Nanobody recognition of the transposase zinc-ribbon domain-containing protein from Reyranella soli

Target sequence: MEQELNRRTREALAMFADEVSAHRYLERVLWPDGVRCPRCRSGSRVRKLNGASTRAGTYKCYGCRKMFSLLHGTVMSSSHVPAHKWLQAIYLTDGGTRPMRPYHLHRILDVSFKTASSMMRRICEE

Starting nanobody, numbered sequentially along the chain: EVQLQASGGGLVQPGGSLRLSCAASGITYSIAATSWYRQAPGKQREVVATIISLIGIRYQDSVEGRFTISRDMAKNTVYLQMNSLKPEDTAVYFCNAKGILDLDNQYWGQGTQVTVSS

The predicted pose of the binder on its target:
């Protein structure tokens, strides 16, 4: 394996190690000043929902009494692949000196070849 | 390192349009997201639109449908097309970029004034 690919793979796996890390990363990118309700823009009446029956990245505004999602409107909201693996794929596909191949990606991410190919098609179409 | 240059502000009548530009120089493939912020007098700075490469685009509800964020990869420039401008859009607009491996590694452009007369 190329030394550059190995280094980038270690970086991706460390930075986006799990769903908690991925969601915190996305929160910081999407809500740099803290989470706010998209309807009333309140920050103080918003809570993250952590229950076992609640999808990760779900929030409730107690001012509006509406729920909203961190992942809404992204490729991740309609995908069975966890967000941290999407972020790993994006990093590995977008920044290297060589084209990423589905064969390498599926092994790095531990997803099926079909899944890796589908992810790469969506990344390349963007 | 990345340097950002924001431009395109000005004075416009209500209902008018402006296009803001945020030109980046340096190594831009290391950027996770580019955002437009605005700050009106006496108010806190707020994010207006964010483009995250390959992940998506997010808008503040008050501008969705009126503002469009886009990126020209060849020019390393992110645009904010502002249509149907209202007096409440009056603010200094800033662009911001965040590094992909370290979101505390941030770059800011100079502000550009947008004024919508009423």
């Amino acid at each position: 394996m190329e030394q550059e690919l190995n280094r980038r793979t270690r970086e991706a796996l460390a930075m986006f190690a799990d769903e908690v890390s991925a969601h915190r990363y996305l929160e910081r990118v999407l809500w740099p000043d803290g989470v706010r309700c998209p309807r009333c823009r309140s920050g103080s009446r918003v809570r993250k929902l952590n229950g076992a029956s609640t999808r990760a990245g779900t929030y409730k505004c107690y001012g509006c009494r509406k729920m909203f999602s961190l992942l809404h409107g992204t490729v991740m909201s309609s995908s069975h692949v966890p967000a941290h693996k999407w972020l790993q794929a994006i990093y590995l596909t977008d920044g290297g000196t060589r084209p990423m191949r589905p064969y390498h990606l599926h092994r790095i991410l531990d997803v099926s070849f079909k899944t890796a190919s589908s992810m790469m098609r969506r990344i390349c179409e963007e | 390192e990345v340097q950002l240059q924001a431009s395109g502000g000005g004075l416009v009548q209500p209902g008018g349009s402006l296009r803001l530009s945020c030109a980046a120089s340096g190594i831009t493939y290391s950027i996770a997201a580019t955002s437009w912020y605005r700050q009106a007098p006496g108010k806190q700075r707020e994010v207006v639109a964010t483009i995250i490469s390959l992940i998506g685009i997010r808008y503040q509800d008050s501008v969705e449908g009126r503002f469009t964020i886009s990126r020209d990869m060849a020019k390393n420039t992110v645009y904010l097309q502002m249509n149907s401008l209202k007096p409440e859009d009056t603010a200094v607009y800033f662009c911001n970029a965040k590094g992909i491996l370290d979101l505390d590694n941030q770059y800011w452009g100079q502000g550009t004034q947008v004024t919508v007369s009423s």

Every structure and outcome here is a computed prediction, and none has been confirmed by experiment.

1. Taken alone, the L101E variant is predicted to bind the target about as tightly as the starting nanobody, which remains the working design. Leu101, in the binder's CDR3, packs against the target's Glu11, Met15 and Tyr91. Glutamate trades this packing for a hydrogen bond to Tyr91 and brings its negative charge near that of Glu11. The new bond plausibly offsets the repulsion and the lost packing.

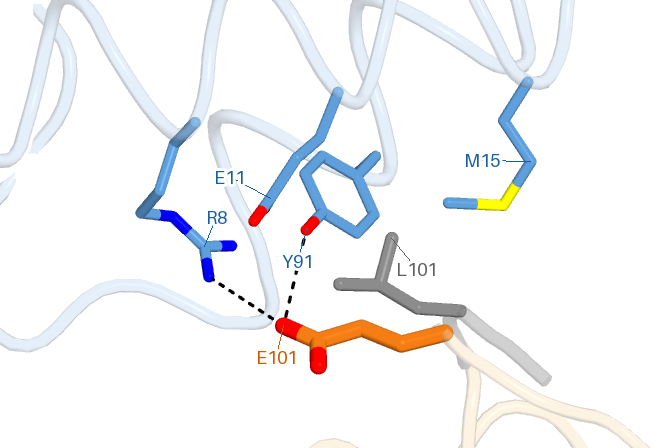
L101E is shown with the target's Arg8, Glu11, Met15 and Tyr91, the old side chain in gray, the new one in orange and target residues in blue. The close-ups each come from a single predicted structure, whose polar contacts are dashed; the description keeps to bonds found in a majority of the models.

2. The R58K and L103P variant, modelled in complex with the target, is seemingly a far stronger binder, and it becomes the working design. In CDR2, Arg58 rests on the target's Leu30 and hydrogen bonds to the backbone of Leu70 and His72. Lysine keeps these contacts and adds the backbone of Ser69, suggesting that its compact ammonium group suits this loop. In CDR3, proline retains the leucine's packing on target Tyr25, Arg28 and Val29 and may stiffen the binder's loop. The binder's framework residue Asp61 also gains salt bridges to target Arg39 and Lys66. The two mutations share the credit.

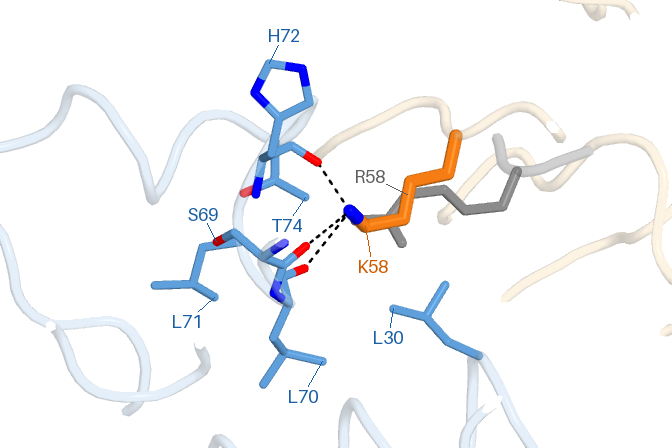
R58K is shown with the target's Leu30, Ser69, Leu70, His72 and Thr74.

3. For L101F, the prediction is much weaker binding than that of the working design, and the mutation is dropped. The binder's Leu101 packs on the target's Tyr91, but with phenylalanine there the complex has no reliable modelled arrangement. There are thus no new contacts from which to explain the loss.

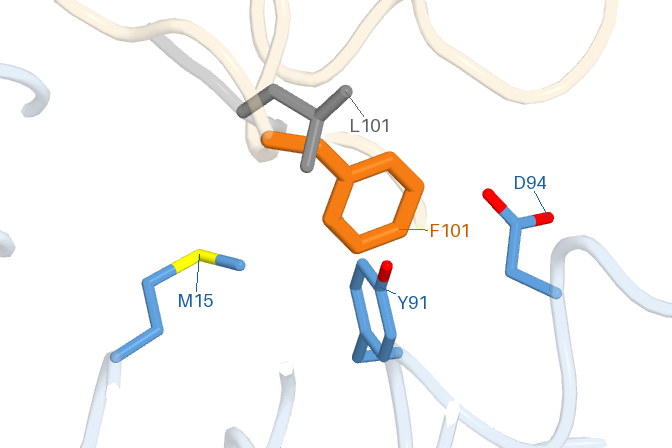
L101F is shown with the target's Met15, Tyr91 and Asp94.

4. Introduced into the working design, G56E and K98L produce a large predicted loss in binding and are not kept. Lys98, in CDR3, hydrogen bonds to the backbone of the target's Val29 and packs on Val29 and Pro32. Leucine lies against Arg28 and Val29 but has no side-chain donor for that bond. CDR2 position 56 makes only glancing contact as either glycine or glutamate. The binder shifts, and its Glu46 loses a salt bridge to target Arg41. Either mutation could be responsible.

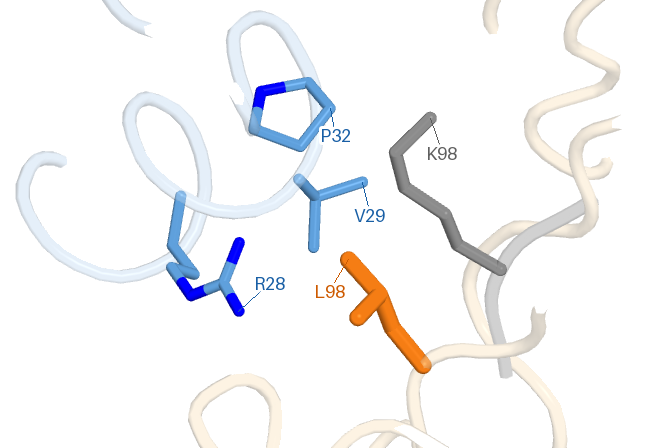
K98L is shown with the target's Arg28, Val29 and Pro32.

5. On its own, the L54R variant is predicted to bind more tightly than the working design, and it is carried forward. Leu54, in CDR2, packs on the target's Ile123. Arginine extends along Cys124, Glu125 and Glu126, hydrogen bonding to the backbone of the first two and forming a salt bridge with the third. A long, positive side chain appears to suit this acidic end of the target chain, even though the binder's Asp102 loses a salt bridge to target Arg28.

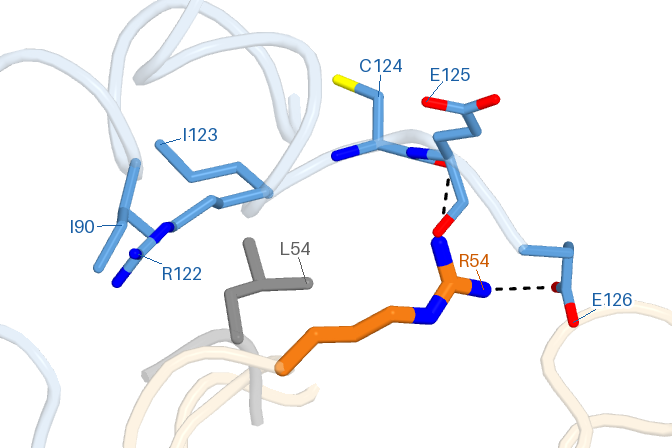
L54R is shown with the target's Ile123, Cys124, Glu125 and Glu126.

6. The D104N variant is, in the modelled complex, a far weaker binder, so aspartate stays. Asp104, in CDR3, forms a salt bridge with the target's Arg28, which asparagine reduces to a hydrogen bond. The binder also loses both salt bridges of Asp61 and the hydrogen bond of Lys98. Since the two side chains are nearly the same shape, the negative charge is probably what matters.

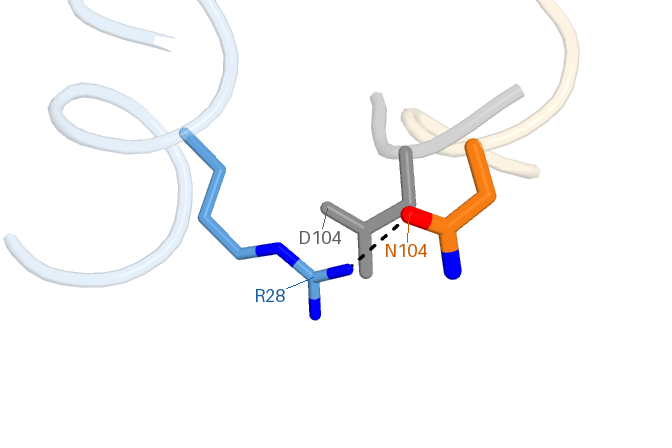
D104N is shown with the target's Arg28.

7. With R54F, computed binding is weaker than in the working design, which keeps its arginine. Phenylalanine packs on the target's Ile123 and Glu126 but cannot reproduce the backbone hydrogen bonds or the salt bridge of Arg54. The binder's Asp102 regains target Arg28, without making up the difference. This supports the inference that position 54 benefits from polar contacts more than from bulk.

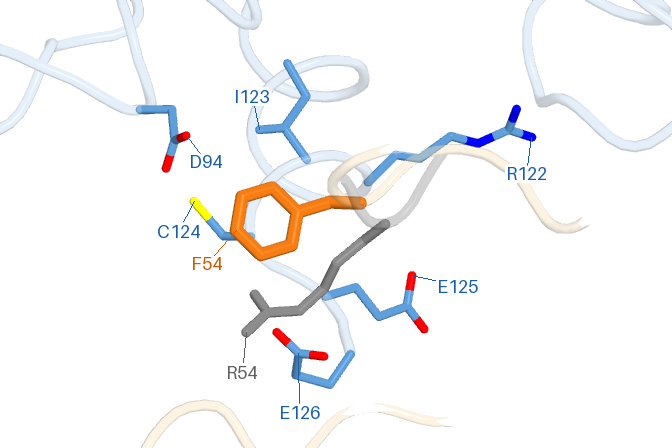
R54F is shown with the target's Ile123, Cys124, Glu125 and Glu126.

8. Placed in the working design, I55V and L101I bring a large predicted loss in binding, and both are discarded. Ile55, in CDR2, sits among the target's Val75, Trp86, Ile90 and Ile123. Valine preserves the main-chain hydrogen bond to Val75 but packs only on Thr74, so it may be too short for this hydrophobic patch. At binder position 101, isoleucine touches target Met15 in place of Tyr91. The paired result cannot separate these effects.

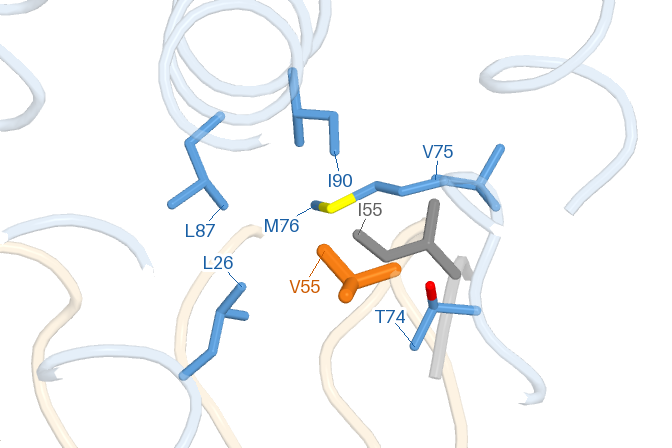
I55V is shown with the target's Thr74, Val75, Met76, Leu87 and Ile90, the old binder laid onto the new pose.

9. Taken together, R54V and K58W are predicted to give far weaker binding than the working design, and neither is retained. Valine at 54 exchanges the arginine's polar contacts for packing on the target's Ile90 and Ile123. Tryptophan at 58 lies on target Leu30 and Thr74 but keeps only one of the lysine's three backbone partners, Leu70. The main-chain bond between binder Ile57 and target Gly73 also disappears. Hydrophobic contact seems a poor replacement for this network of hydrogen bonds.

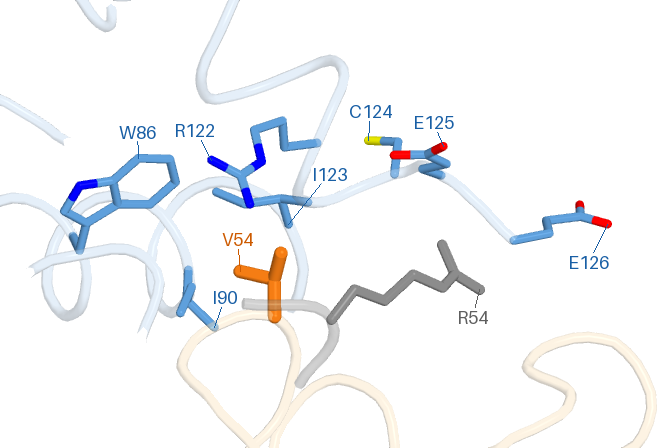
R54V is shown with the target's Ile90, Ile123, Cys124, Glu125 and Glu126.

10. The Y59N, I100L and D104W variant, modelled with the target, appears to bind far more weakly and is set aside. In CDR2, Tyr59 only grazes the target's Pro38, and asparagine finds no lasting partner. In CDR3, Leu100 keeps the isoleucine's main-chain bond to target Tyr25 and its packing on Tyr91, but loses Ile90. Trp104 lies against target Arg28 without a salt bridge. Given D104N, the missing charge is a likely contributor, though it is not isolated here.

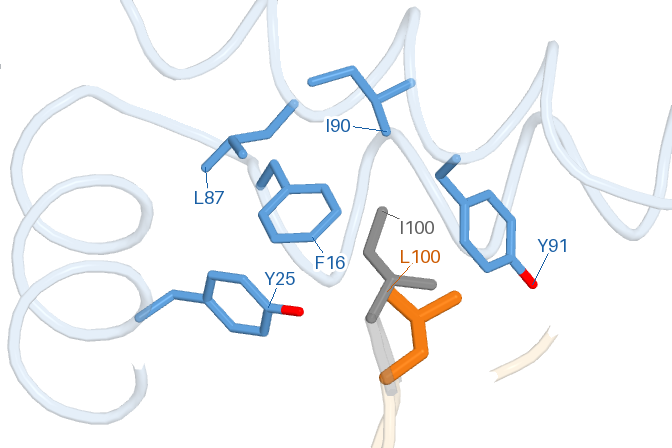
I100L is shown with the target's Tyr25, Ile90 and Tyr91.

11. For R54Q with I55Y, the prediction is much weaker binding, and the working design stands. Glutamine hydrogen bonds to the backbone of the target's Arg122 and touches Glu125, but cannot form the salt bridge to Glu126. Tyrosine keeps the main-chain bond to target Val75 and packs on Val75 and Arg122, abandoning Trp86, Ile90 and Ile123. Its ring may fit poorly where an aliphatic chain sat, although the charge lost at 54 could matter as much.

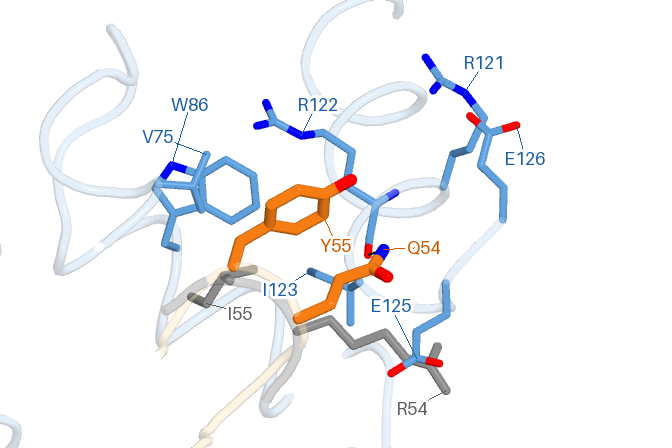
I55Y and R54Q are shown with the target's Val75, Trp86, Arg122, Ile123, Glu125 and Glu126.

12. Introduced together, K58Q, I100V and L101Y produce no net change in predicted binding and are not adopted. Gln58 holds the target's Leu30 and the backbone of Leu70 and His72, but loses Ser69. The shorter Val100 gives up target Ile90. Tyr101 adds packing on target Met15 and a hydrogen bond to Tyr91, so gains may balance losses. Because tyrosine is accommodated here, ring size alone is unlikely to explain the L101F result.

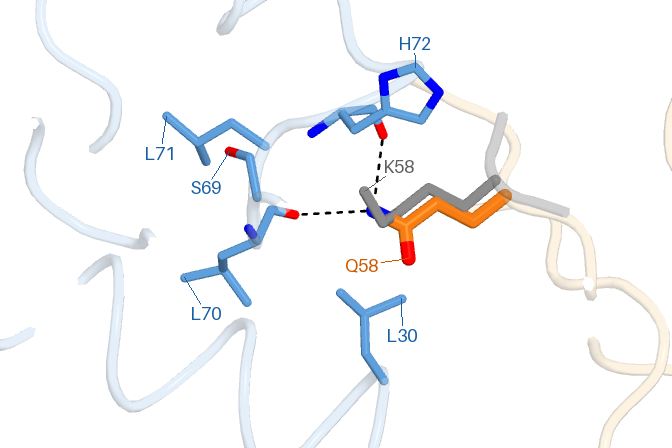
K58Q is shown with the target's Leu30, Ser69, Leu70 and His72.

13. As a pair, Y59W and K98D give a variant expected to bind the target far less tightly than the working design, and they are dropped. Trp59 makes no persistent contact, where tyrosine made little. Asp98 forms a salt bridge with the target's Arg28 but loses the lysine's hydrogen bond to Val29 and its packing on Pro32. The binder moves, and its Glu46 parts from target Arg41. Both variants that replace Lys98 shift in this way, hinting that it helps position the binder, though each carries a second mutation.

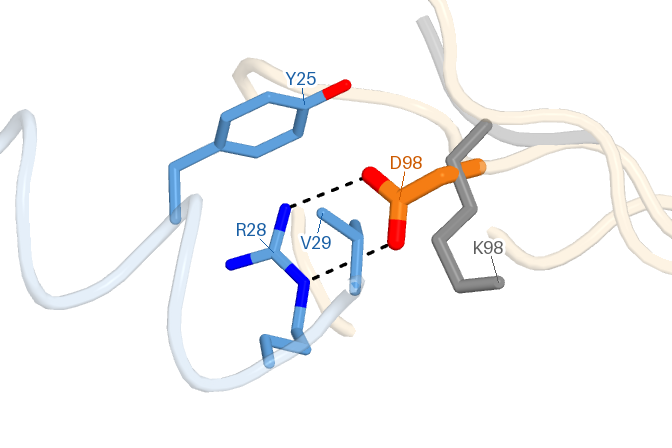
K98D is shown with the target's Tyr25, Arg28 and Val29, the old binder laid onto the new pose.

14. The S53R and G56E variant is seemingly a far weaker binder when modelled, and it is not kept. In CDR2, Ser53 packs on the target's Ile90, while Gly56 brushes Gly73 and Thr74. The variant cannot be placed on the target with confidence, so contacts offer no explanation. Crowding of the loop by larger, charged side chains is one possibility.

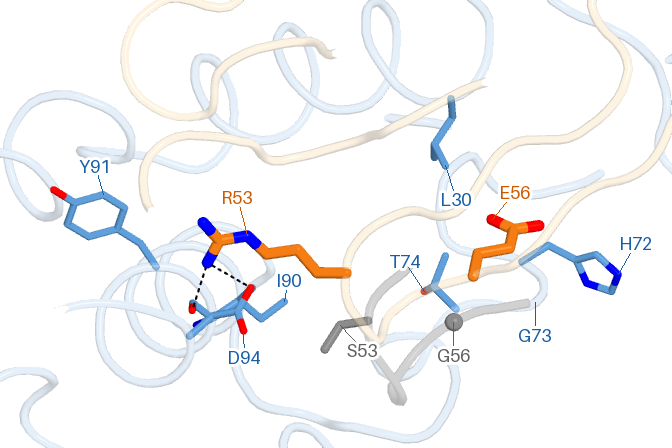
S53R and G56E are shown with the target's Gly73, Thr74 and Ile90.

15. With I52L and L101E, computed binding is stronger, and the pair enters the working design. Leu52, in CDR2, packs on the target's Leu30 as isoleucine did. Glu101 keeps the packing on target Tyr91, hydrogen bonds to it and reaches Met15, despite the nearby charge of Glu11. The binder's framework residues Tyr37 and Val47 gain contact with target Pro32, while its Lys98 loses that contact. L101E was neutral by itself, but in an earlier background, so the gain cannot be assigned to I52L alone.

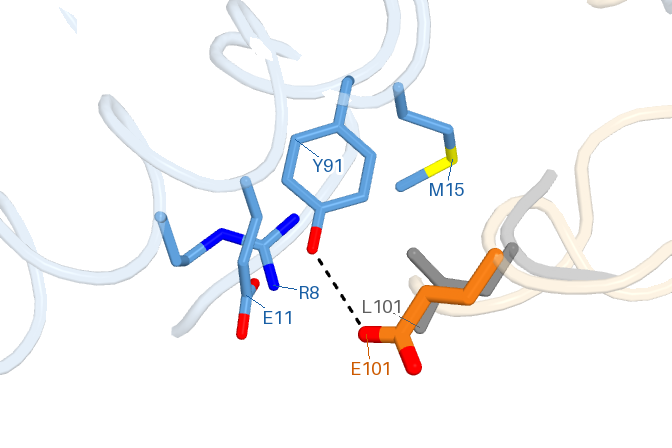
L101E is shown with the target's Arg8, Glu11, Met15 and Tyr91.

16. Introduced into the working design, A32I, I55L and I100L produce a predicted gain in binding, and all are carried forward. In CDR1, Ala32 scarcely reaches the target's Tyr25, whereas isoleucine packs on both Tyr25 and Val29. Leu55 retains target Val75, Trp86 and Ile90 and exchanges Arg122 and Ile123 for Met76. Leu100 preserves the isoleucine's contacts. The binder's Ser30 also gains a hydrogen bond to the backbone of target Asp94, though the new framework contacts with Pro32 recede. A closer hydrophobic fit is a reasonable explanation for the combined effect.

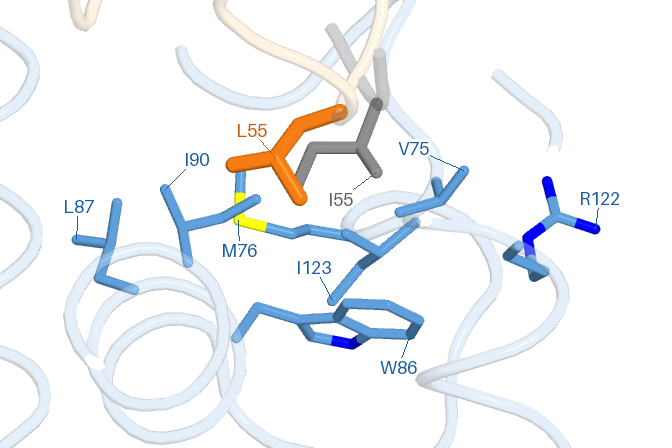
I55L is shown with the target's Val75, Met76, Trp86, Ile90, Arg122 and Ile123.

17. Taken together, G99M and E101G give a variant predicted to bind about as tightly as the working design, which is left unchanged. CDR3 position 99 only skims the target's Tyr25, whether glycine or methionine. Glu101 by now forms a salt bridge with target Arg8 and packs on Tyr91, and glycine gives up nearly all of this. The contacts do not explain the even result, which suggests that the side chain at 101 is not essential.

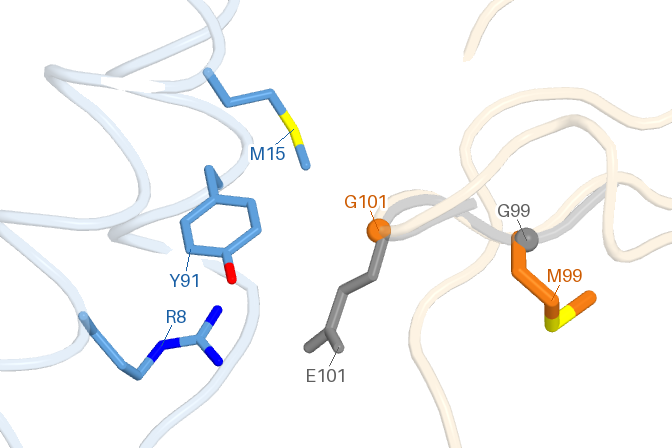
E101G and G99M are shown with the target's Arg8, Met15 and Tyr91.

The best design carries A32I, I52L, L54R, I55L, R58K, I100L, L101E and L103P. It has a confidently modelled interface and is predicted to bind far more strongly than the starting nanobody.

Final sequence: EVQLQASGGGLVQPGGSLRLSCAASGITYSIIATSWYRQAPGKQREVVATILSRLGIKYQDSVEGRFTISRDMAKNTVYLQMNSLKPEDTAVYFCNAKGLEDPDNQYWGQGTQVTVSS

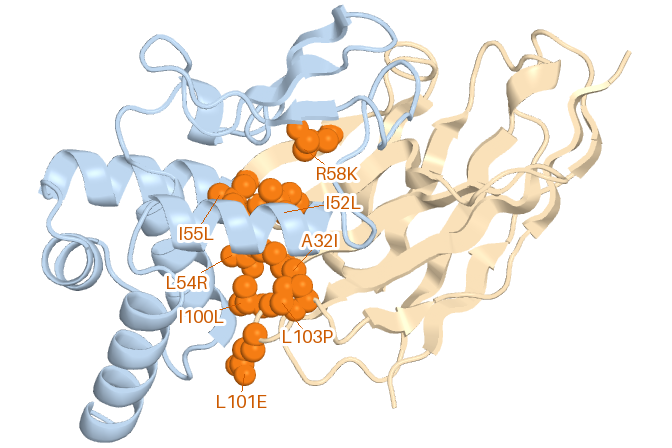
The final complex is shown with the target in pale blue, the binder in pale orange and the side chains that differ from the start as orange spheres.

Against this target, the predictions favor aliphatic side chains on the helical surface. The binder's Ile32, Leu52 and Pro103 cover target Tyr25, Leu26, Arg28 and Val29, its Leu55 fills the patch around Val75, Met76, Trp86 and Ile90, and its Leu100 meets Ile90 and Tyr91. Beside these, the predictions favor a hydrogen bond donor such as Lys58 facing the backbone of the target's Ser69 to His72 loop, and Lys98 against target Val29 and Pro32. Most of these preferences rest on combined mutations.

The clearest single-mutation evidence concerns charge. The predictions favor an acid at binder position 104, facing target Arg28, and arginine at 54 near the target's acidic end, although in the final model it only packs on Ile123 and Glu126. The framework acids Glu46 and Asp61 add salt bridges to target Arg41, Arg39 and Lys66. Binder position 101 accepts several side chains, but phenylalanine there is disfavored, as are neutralizing Asp104 and replacing Arg54 with a hydrophobic residue. With less certainty, the predictions also argue against valine or tyrosine at 55, glutamate at 56, tryptophan at 58 and the removal of Lys98.